Substitutions in a minibinder against a DUF86 domain-containing protein

The surface covered by this binder is a mostly helical face of a DUF86 domain-containing protein from Rhizobiaceae. It runs from a basic patch of arginine and lysine, across a stretch of small and aliphatic side chains, to a helix bearing several aspartates. All structures and binding outcomes here were predicted, not measured.

Target sequence: MARDATPALADILEAIELIEKALANKSRDEFQQDQILKLAIQRAIEIISEASKHIPSELLQHAPEIPWRSIRAIGNILRHEYHHIADDVIWDLTQHDLPPLKAAVLTLQKITLNK

Starting binder, 79 residues: LEELLAEMPDWSEEELEKLRQVRDPSRVKSIGMVELERQLKAKGLDPDDPEDDAEVRKVGRRVLAQAIAFKRALEAAQQ

Predicted complex (target, then binder):
Amino acid sequence: MARDATPALADILEAIELIEKALANKSRDEFQQDQILKLAIQRAIEIISEASKHIPSELLQHAPEIPWRSIRAIGNILRHEYHHIADDVIWDLTQHDLPPLKAAVLTLQKITLNK
Amino acid sequence: LEELLAEMPDWSEEELEKLRQVRDPSRVKSIGMVELERQLKAKGLDPDDPEDDAEVRKVGRRVLAQAIAFKRALEAAQQ
């Protein structure tokens, strides 16, 4: 349902923007030295992952370049992980996976508004 | 690096070839995300289905661990 997707899309954008703000002007080294920042960014990624489960599949077909099944899975994977898999993986996600996701979500929002 | 790839038999040849060609270690994780997508789909696992949750997490841990190991080996080879 397009109306049901509106809160999920907004939650994803809000979380991405929080990550962008938190990492603004930070190097990889600064991120790696800040344990609280790492936990905050991981939690924001978990929010993105949980919210993506609420986007209807017919809407997702408008952004087929995004690995949505992996996005929906990653939050639970990270939550149950006890080892530092994590610092470089989370950094890499924020640098390489979130920008295309943000663009896709903005596109999906436009589609939702036009319905 | 080929020895690590040989220990990843569940990965598609398409994604293994991307790993062979990758120069920037920071992109290995994105290749792993695409492979995770493929493996979950191939196994019929739905991350939204609670009955699939344990297996989704098992596949995810394995794929991400393999990607991390390859990333670390690639970084070491570039030193």

In the starting model, the binder's third helix ran from target H96 and D97 to target R69 and S70. The following loop lay over the basic patch, and the fourth helix returned past target N76 and H80 toward D92. Every substitution below is in the binder, and each mutant was compared with the parent sequence, meaning the best design up to that point.

L36N was predicted to weaken binding greatly. L36, on the third helix, had rested against target S70, and with asparagine there the binder could not be placed reliably. A polar amide probably made a poor replacement for leucine's nonpolar packing.

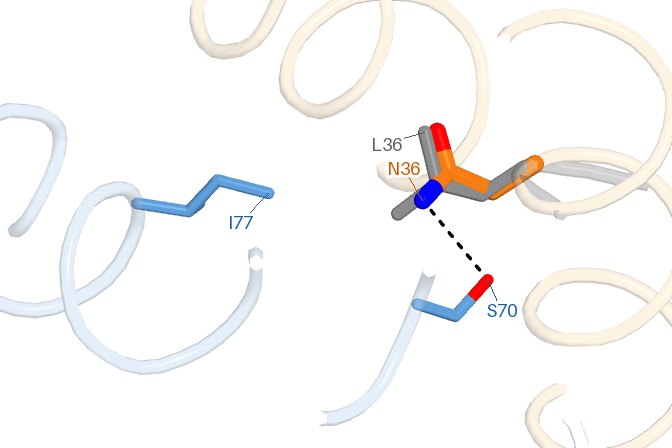
L36N beside target S70 and I77, with the old side chain in gray, the new one in orange and target residues in blue. Here and below, any dashes link polar atoms that lie close in one sampled model; the text follows the consensus of the predictions, so the two can differ.

If tested, D46W would be expected to fall far behind the parent sequence. Binder D46, in the loop, only grazed target R69, yet the mutant had no dependable docked arrangement. So slight a contact does not explain the loss, though the aspartate may have shaped the loop or complemented the nearby positive charge.

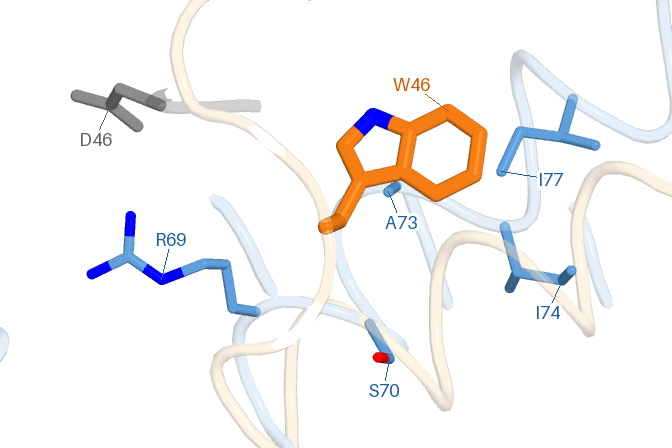
D46W laid onto the parent's pose, with target R69, S70, A73, I74 and I77.

The R72H mutant was judged about equivalent to the parent in predicted binding. Binder R72, on the fourth helix, made only glancing contact with target D88, and histidine did the same. With little changed at the interface, the arginine stayed.

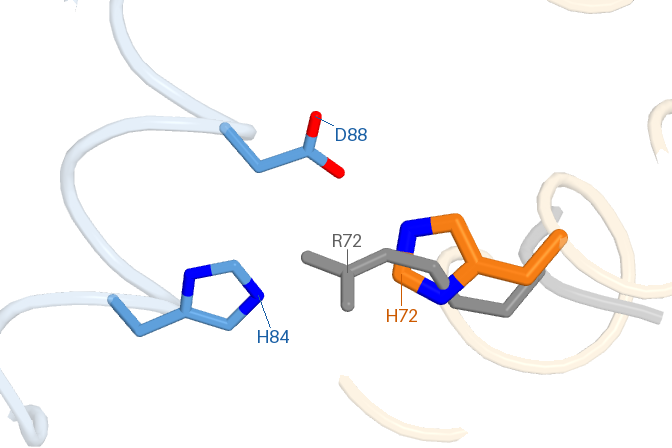
Binder R72H near target H84 and D88.

I68V made the binder more potent in the prediction and was carried forward. On the fourth helix, I68 had pressed against target I85 and V89, whereas valine only brushed these residues and D88. Less contact was evidently acceptable, and perhaps the loss of one carbon let the helix settle more comfortably.

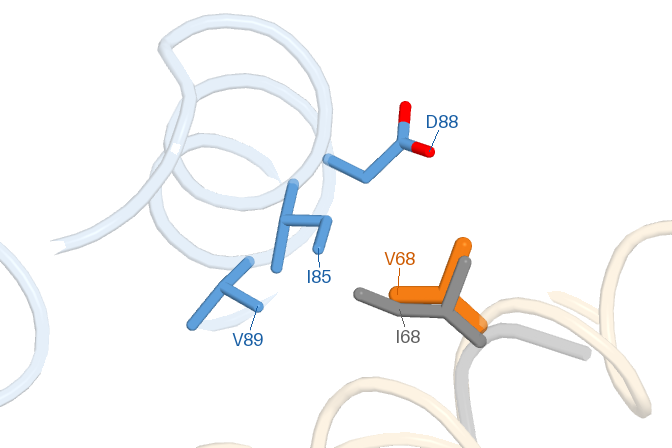
I68V with target I85, D88 and V89.

D48E sharply weakened computed binding. Either acid at this loop position lay against target K53 and formed a salt bridge with target R72, and the mutant even gained a bridge from binder K29 to target D88. The contacts do not account for the result. The extra methylene may have been hard to accommodate in the loop.

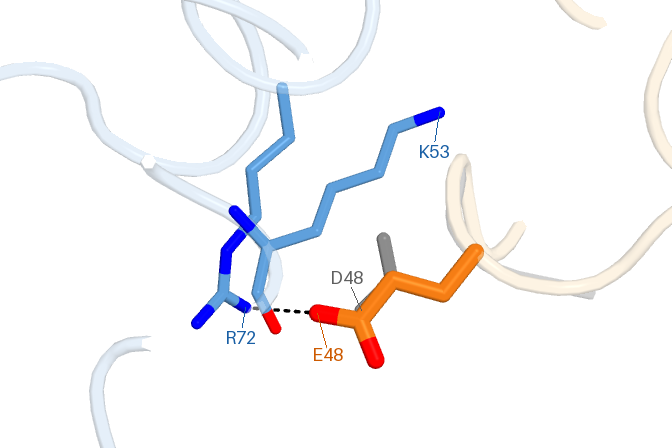
D48E with target K53 and R72.

D46L should, by the prediction, come out far behind the parent sequence. The aspartate skimmed target R69 and R72, and leucine left no credible model of the complex. Since leucine and tryptophan both fared badly, loss of the aspartate seemed a likelier cause than bulk alone.

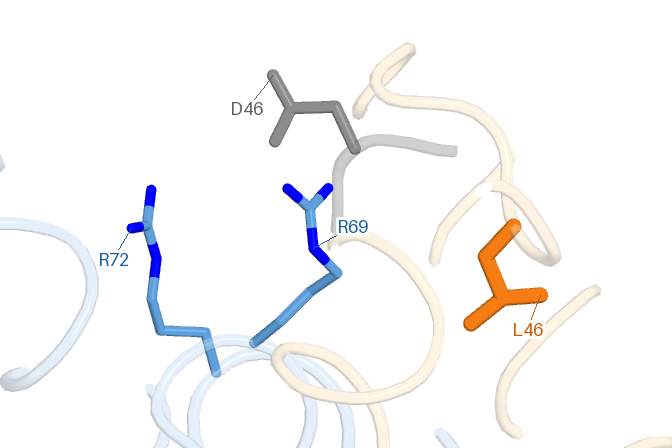
D46L laid onto the parent's pose, with target R69 and R72.

Set against the parent, P47W was judged far worse in modelled binding. The loop proline had nestled against target R69, R72 and A73, and the mutant found no well-defined placement. Proline offers a compact surface while restraining the backbone, and tryptophan presumably sacrificed both properties.

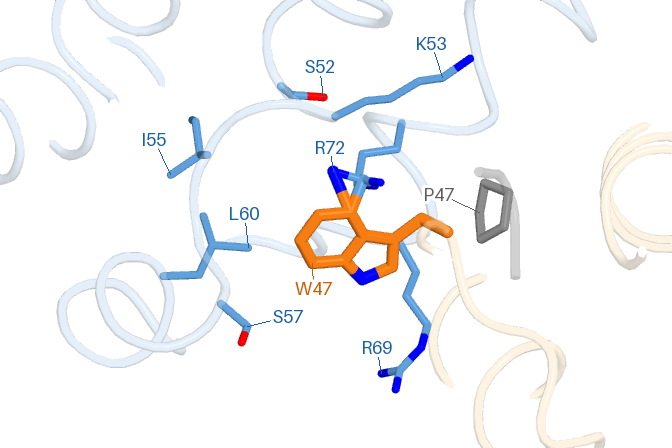
P47W with surrounding target residues, including K53, L60, R69 and R72.

E37L left the binder much less potent in the prediction. From the third helix, E37 had packed against target P67 and R69 and hydrogen-bonded to the backbone of R69 and S70. The mutant could not be docked with confidence. Leucine has no side-chain oxygen to accept such bonds, which probably cost the binder an anchor.

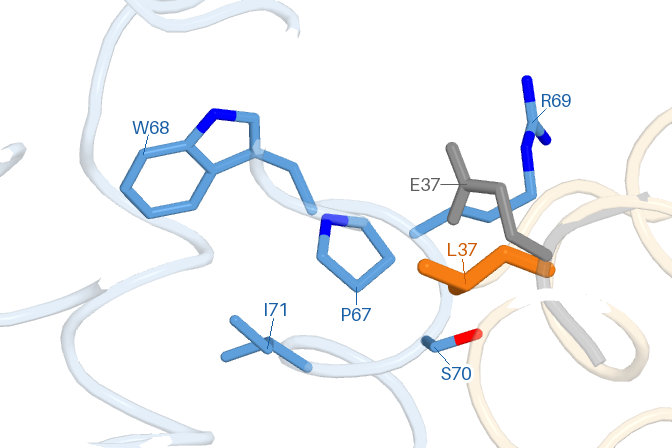
E37L laid onto the parent's pose, with target P67, W68, R69, S70 and I71.

K71Q was predicted to strengthen binding greatly, and it joined I68V in the parent sequence. On the fourth helix, K71 had formed a salt bridge with target D92 but also sat close to the positive charge of target R28. Glutamine touched D92 only lightly, and binder S26 lost its packing against target H96. Relief of the repulsion apparently outweighed both losses, a reminder to judge a salt bridge together with the charges around it.

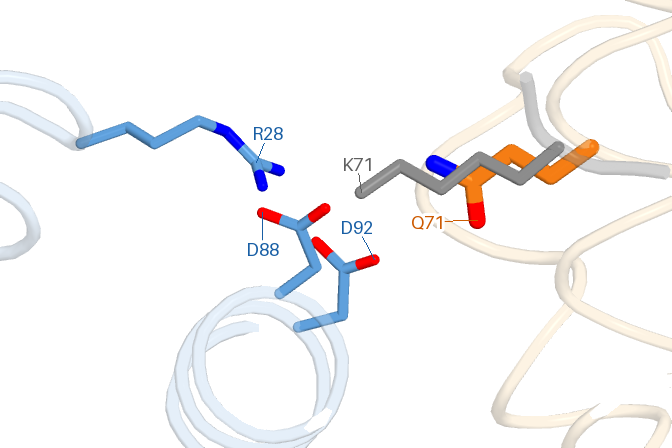
K71Q with target R28, D88 and D92.

In a test, G60I would be expected to trail the new parent by a wide margin. G60, on the fourth helix, scarcely reached target I77, while isoleucine packed against A73 and I77. Salt bridges appeared from binder K29 to target D88 and from binder R57 to target E81, but binder M33 lost contact with target I74. The added bulk may have wedged apart surfaces that glycine allowed to approach closely.

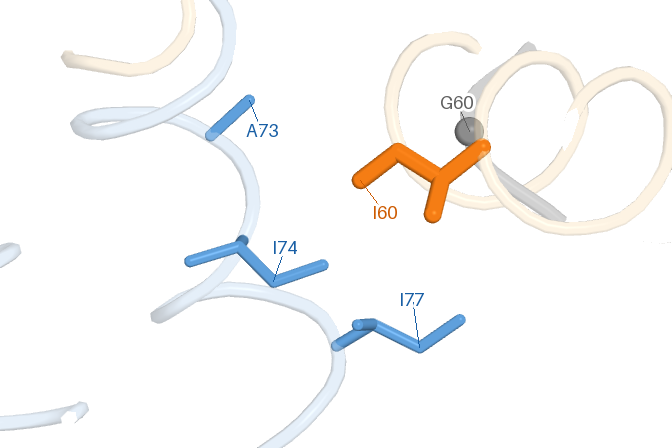
G60I with target A73, I74 and I77.

P47W was assessed again, now on the parent carrying K71Q, and its predicted binding was again far worse. Proline's contacts with target R69, R72 and A73 gave way to an uncertain placement of the binder. The improvement on the fourth helix had not made the loop tolerant of tryptophan.

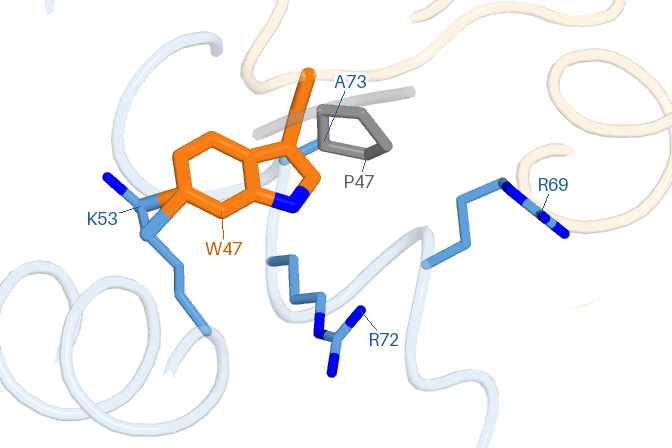
P47W with target K53, R69, R72 and A73.

L40K rendered the binder far less potent, as modelled. L40, late in the third helix, had lain against target R69, and no trustworthy complex emerged with lysine. Putting a positive charge beside that arginine plausibly turned a packing contact into a repulsion.

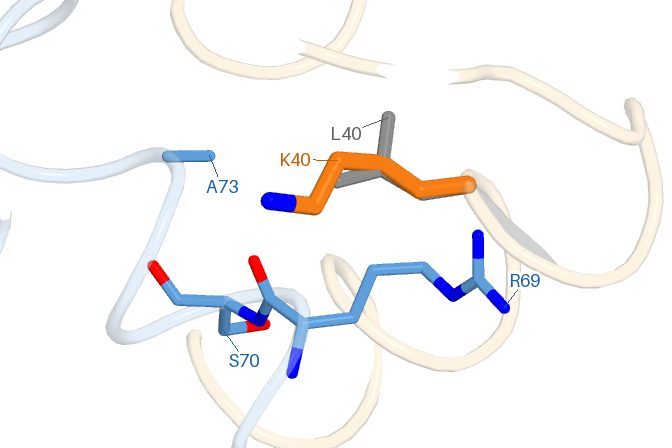
L40K laid onto the parent's pose, with target R69, S70 and A73.

K29I strengthened predicted binding and was kept alongside I68V/K71Q. On the third helix, K29 had contacted target D88, V89 and D92, with a salt bridge to D92. Isoleucine gave up the bridge, stayed against V89 and D92, and reached target L93, while binder Q71 gained a hydrogen bond to D92. A shorter, uncharged side chain may simply have fitted this spot better.

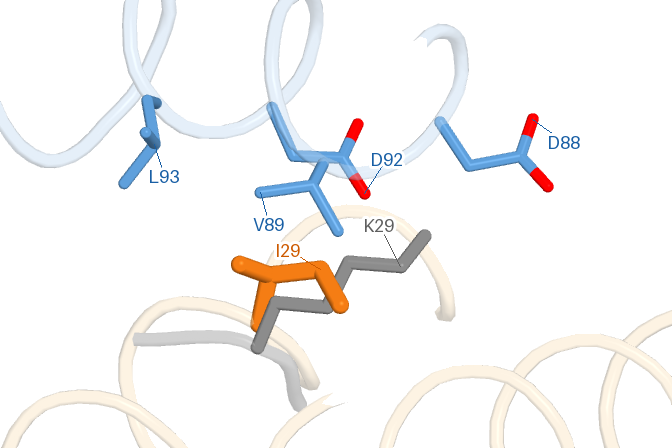
K29I with target D88, V89, D92 and L93.

If tested on this background, R72H would be expected to come out level with the parent sequence. Binder R72 now formed a salt bridge with target D88 and a hydrogen bond to the backbone of target H84. Histidine replaced these with a hydrogen bond to D88, suggesting that the arginine's more elaborate contacts brought little net benefit. The substitution was not kept.

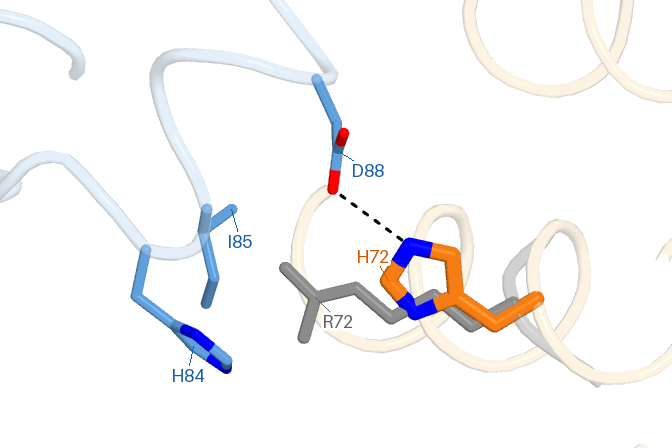
Binder R72H with target H84, I85 and D88.

The R57L mutant was judged about equal to the parent in computed binding and was not carried forward. On the fourth helix, R57 had lain along target N76, I77 and H80, and leucine retained the contacts with I77 and H80. Binder D53 lost its hydrogen bond to target N76, while binder V68 gained packing against target D88. The aliphatic part of arginine may have supplied most of what this position contributed.

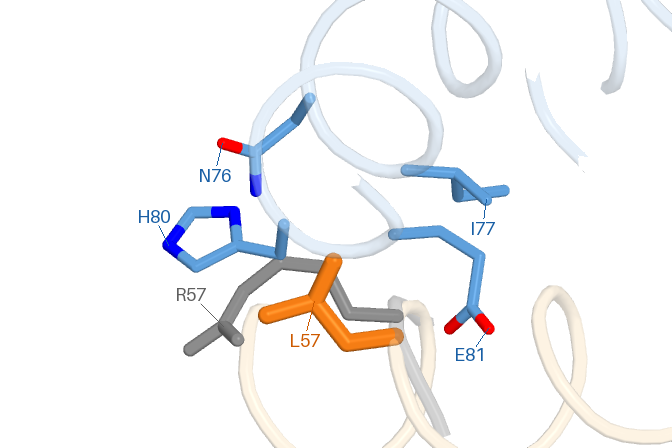
R57L with target N76, I77, H80 and E81.

M33Y was predicted to make the binder much less potent. In the middle of the third helix, M33 sat against target S70, I74 and L93, with a backbone hydrogen bond to S70. Tyrosine kept all of this and added target P67 and I71, and binder V68 gained contact with target D88. Those contacts do not explain the loss, although a rigid ring may have crowded a site that flexible methionine filled comfortably.

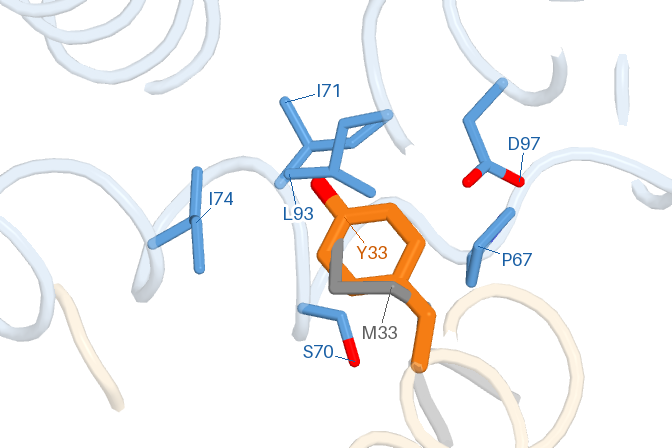
M33Y with target P67, S70, I71, I74, L93 and D97.

I29N left predicted binding about as it was, so isoleucine stayed. Asparagine kept the contact with target V89, lost that with L93 and hydrogen-bonded to D92. Because a polar residue did as well, the earlier gain from K29I cannot be assigned to hydrophobic packing alone. Removing the long, charged lysine may have mattered more.

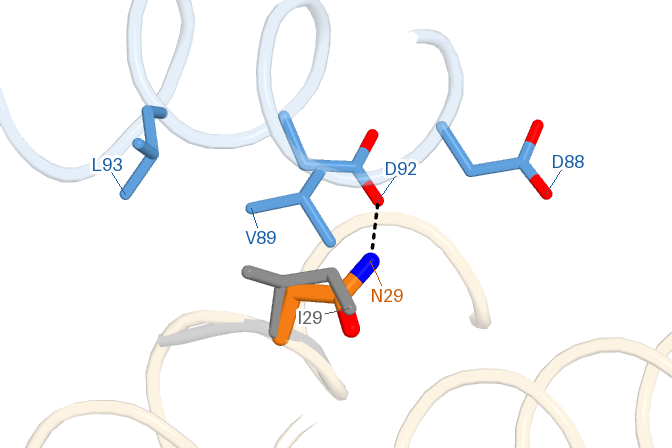
I29N with target D88, V89, D92 and L93.

L45D would be expected to come out behind the parent sequence. The backbone of L45, in the loop, had hydrogen-bonded to target R69, whereas aspartate made only marginal contact with it. An acid beside arginine looks attractive, but this one probably shifted the loop, and it formed no salt bridge in return.

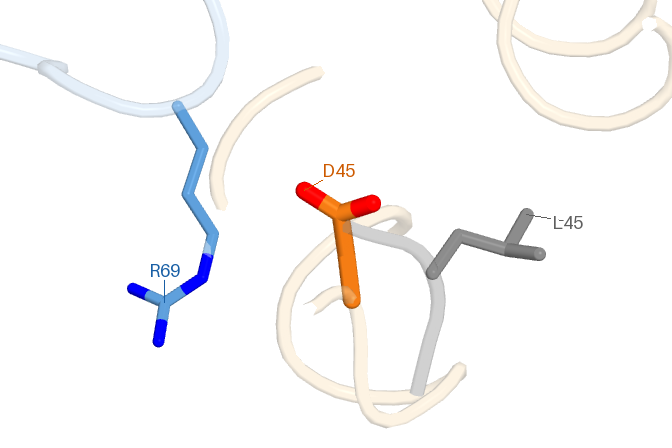
L45D beside target R69.

The best design of the series carried K29I/I68V/K71Q. It ranked far above the start in predicted binding, and its interface was modelled with confidence.

Final binder: LEELLAEMPDWSEEELEKLRQVRDPSRVISIGMVELERQLKAKGLDPDDPEDDAEVRKVGRRVLAQAVAFQRALEAAQQ

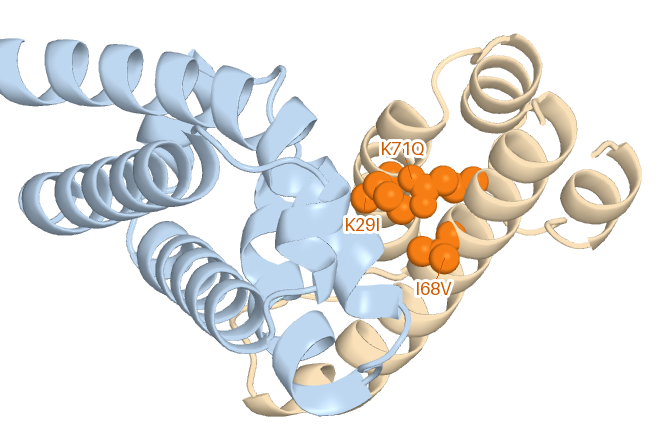
The whole final complex, with the target in pale blue, the binder in pale orange and the side chains of K29I/I68V/K71Q as orange spheres.

Around target R69, S70 and R72, the predictions favor a closely fitted helix and loop. On the binder, that means glutamate at 37 to bond with the target backbone, leucines at 36 and 40 for packing, and methionine at 33 reaching target I74 and L93. In the loop they favor L45, D46, P47 and D48, the last paired with target R72. They argue against large aromatics at binder positions 33, 46 and 47, lysine at 40, aspartate at 45 and even a longer acid at 48. Glycine is preferred to a bulky branched residue at binder position 60, opposite target I77.

Around target I85, V89 and D92, the predictions favor uncharged binder side chains of modest size: valine at 68, isoleucine or asparagine at 29, and glutamine at 71, where a positive charge near target R28 is best avoided. Binder positions 57 and 72 appear more permissive, accepting leucine and histidine respectively. Across this surface, the predictions favor a good fit of size and charge over simply adding contacts or salt bridges.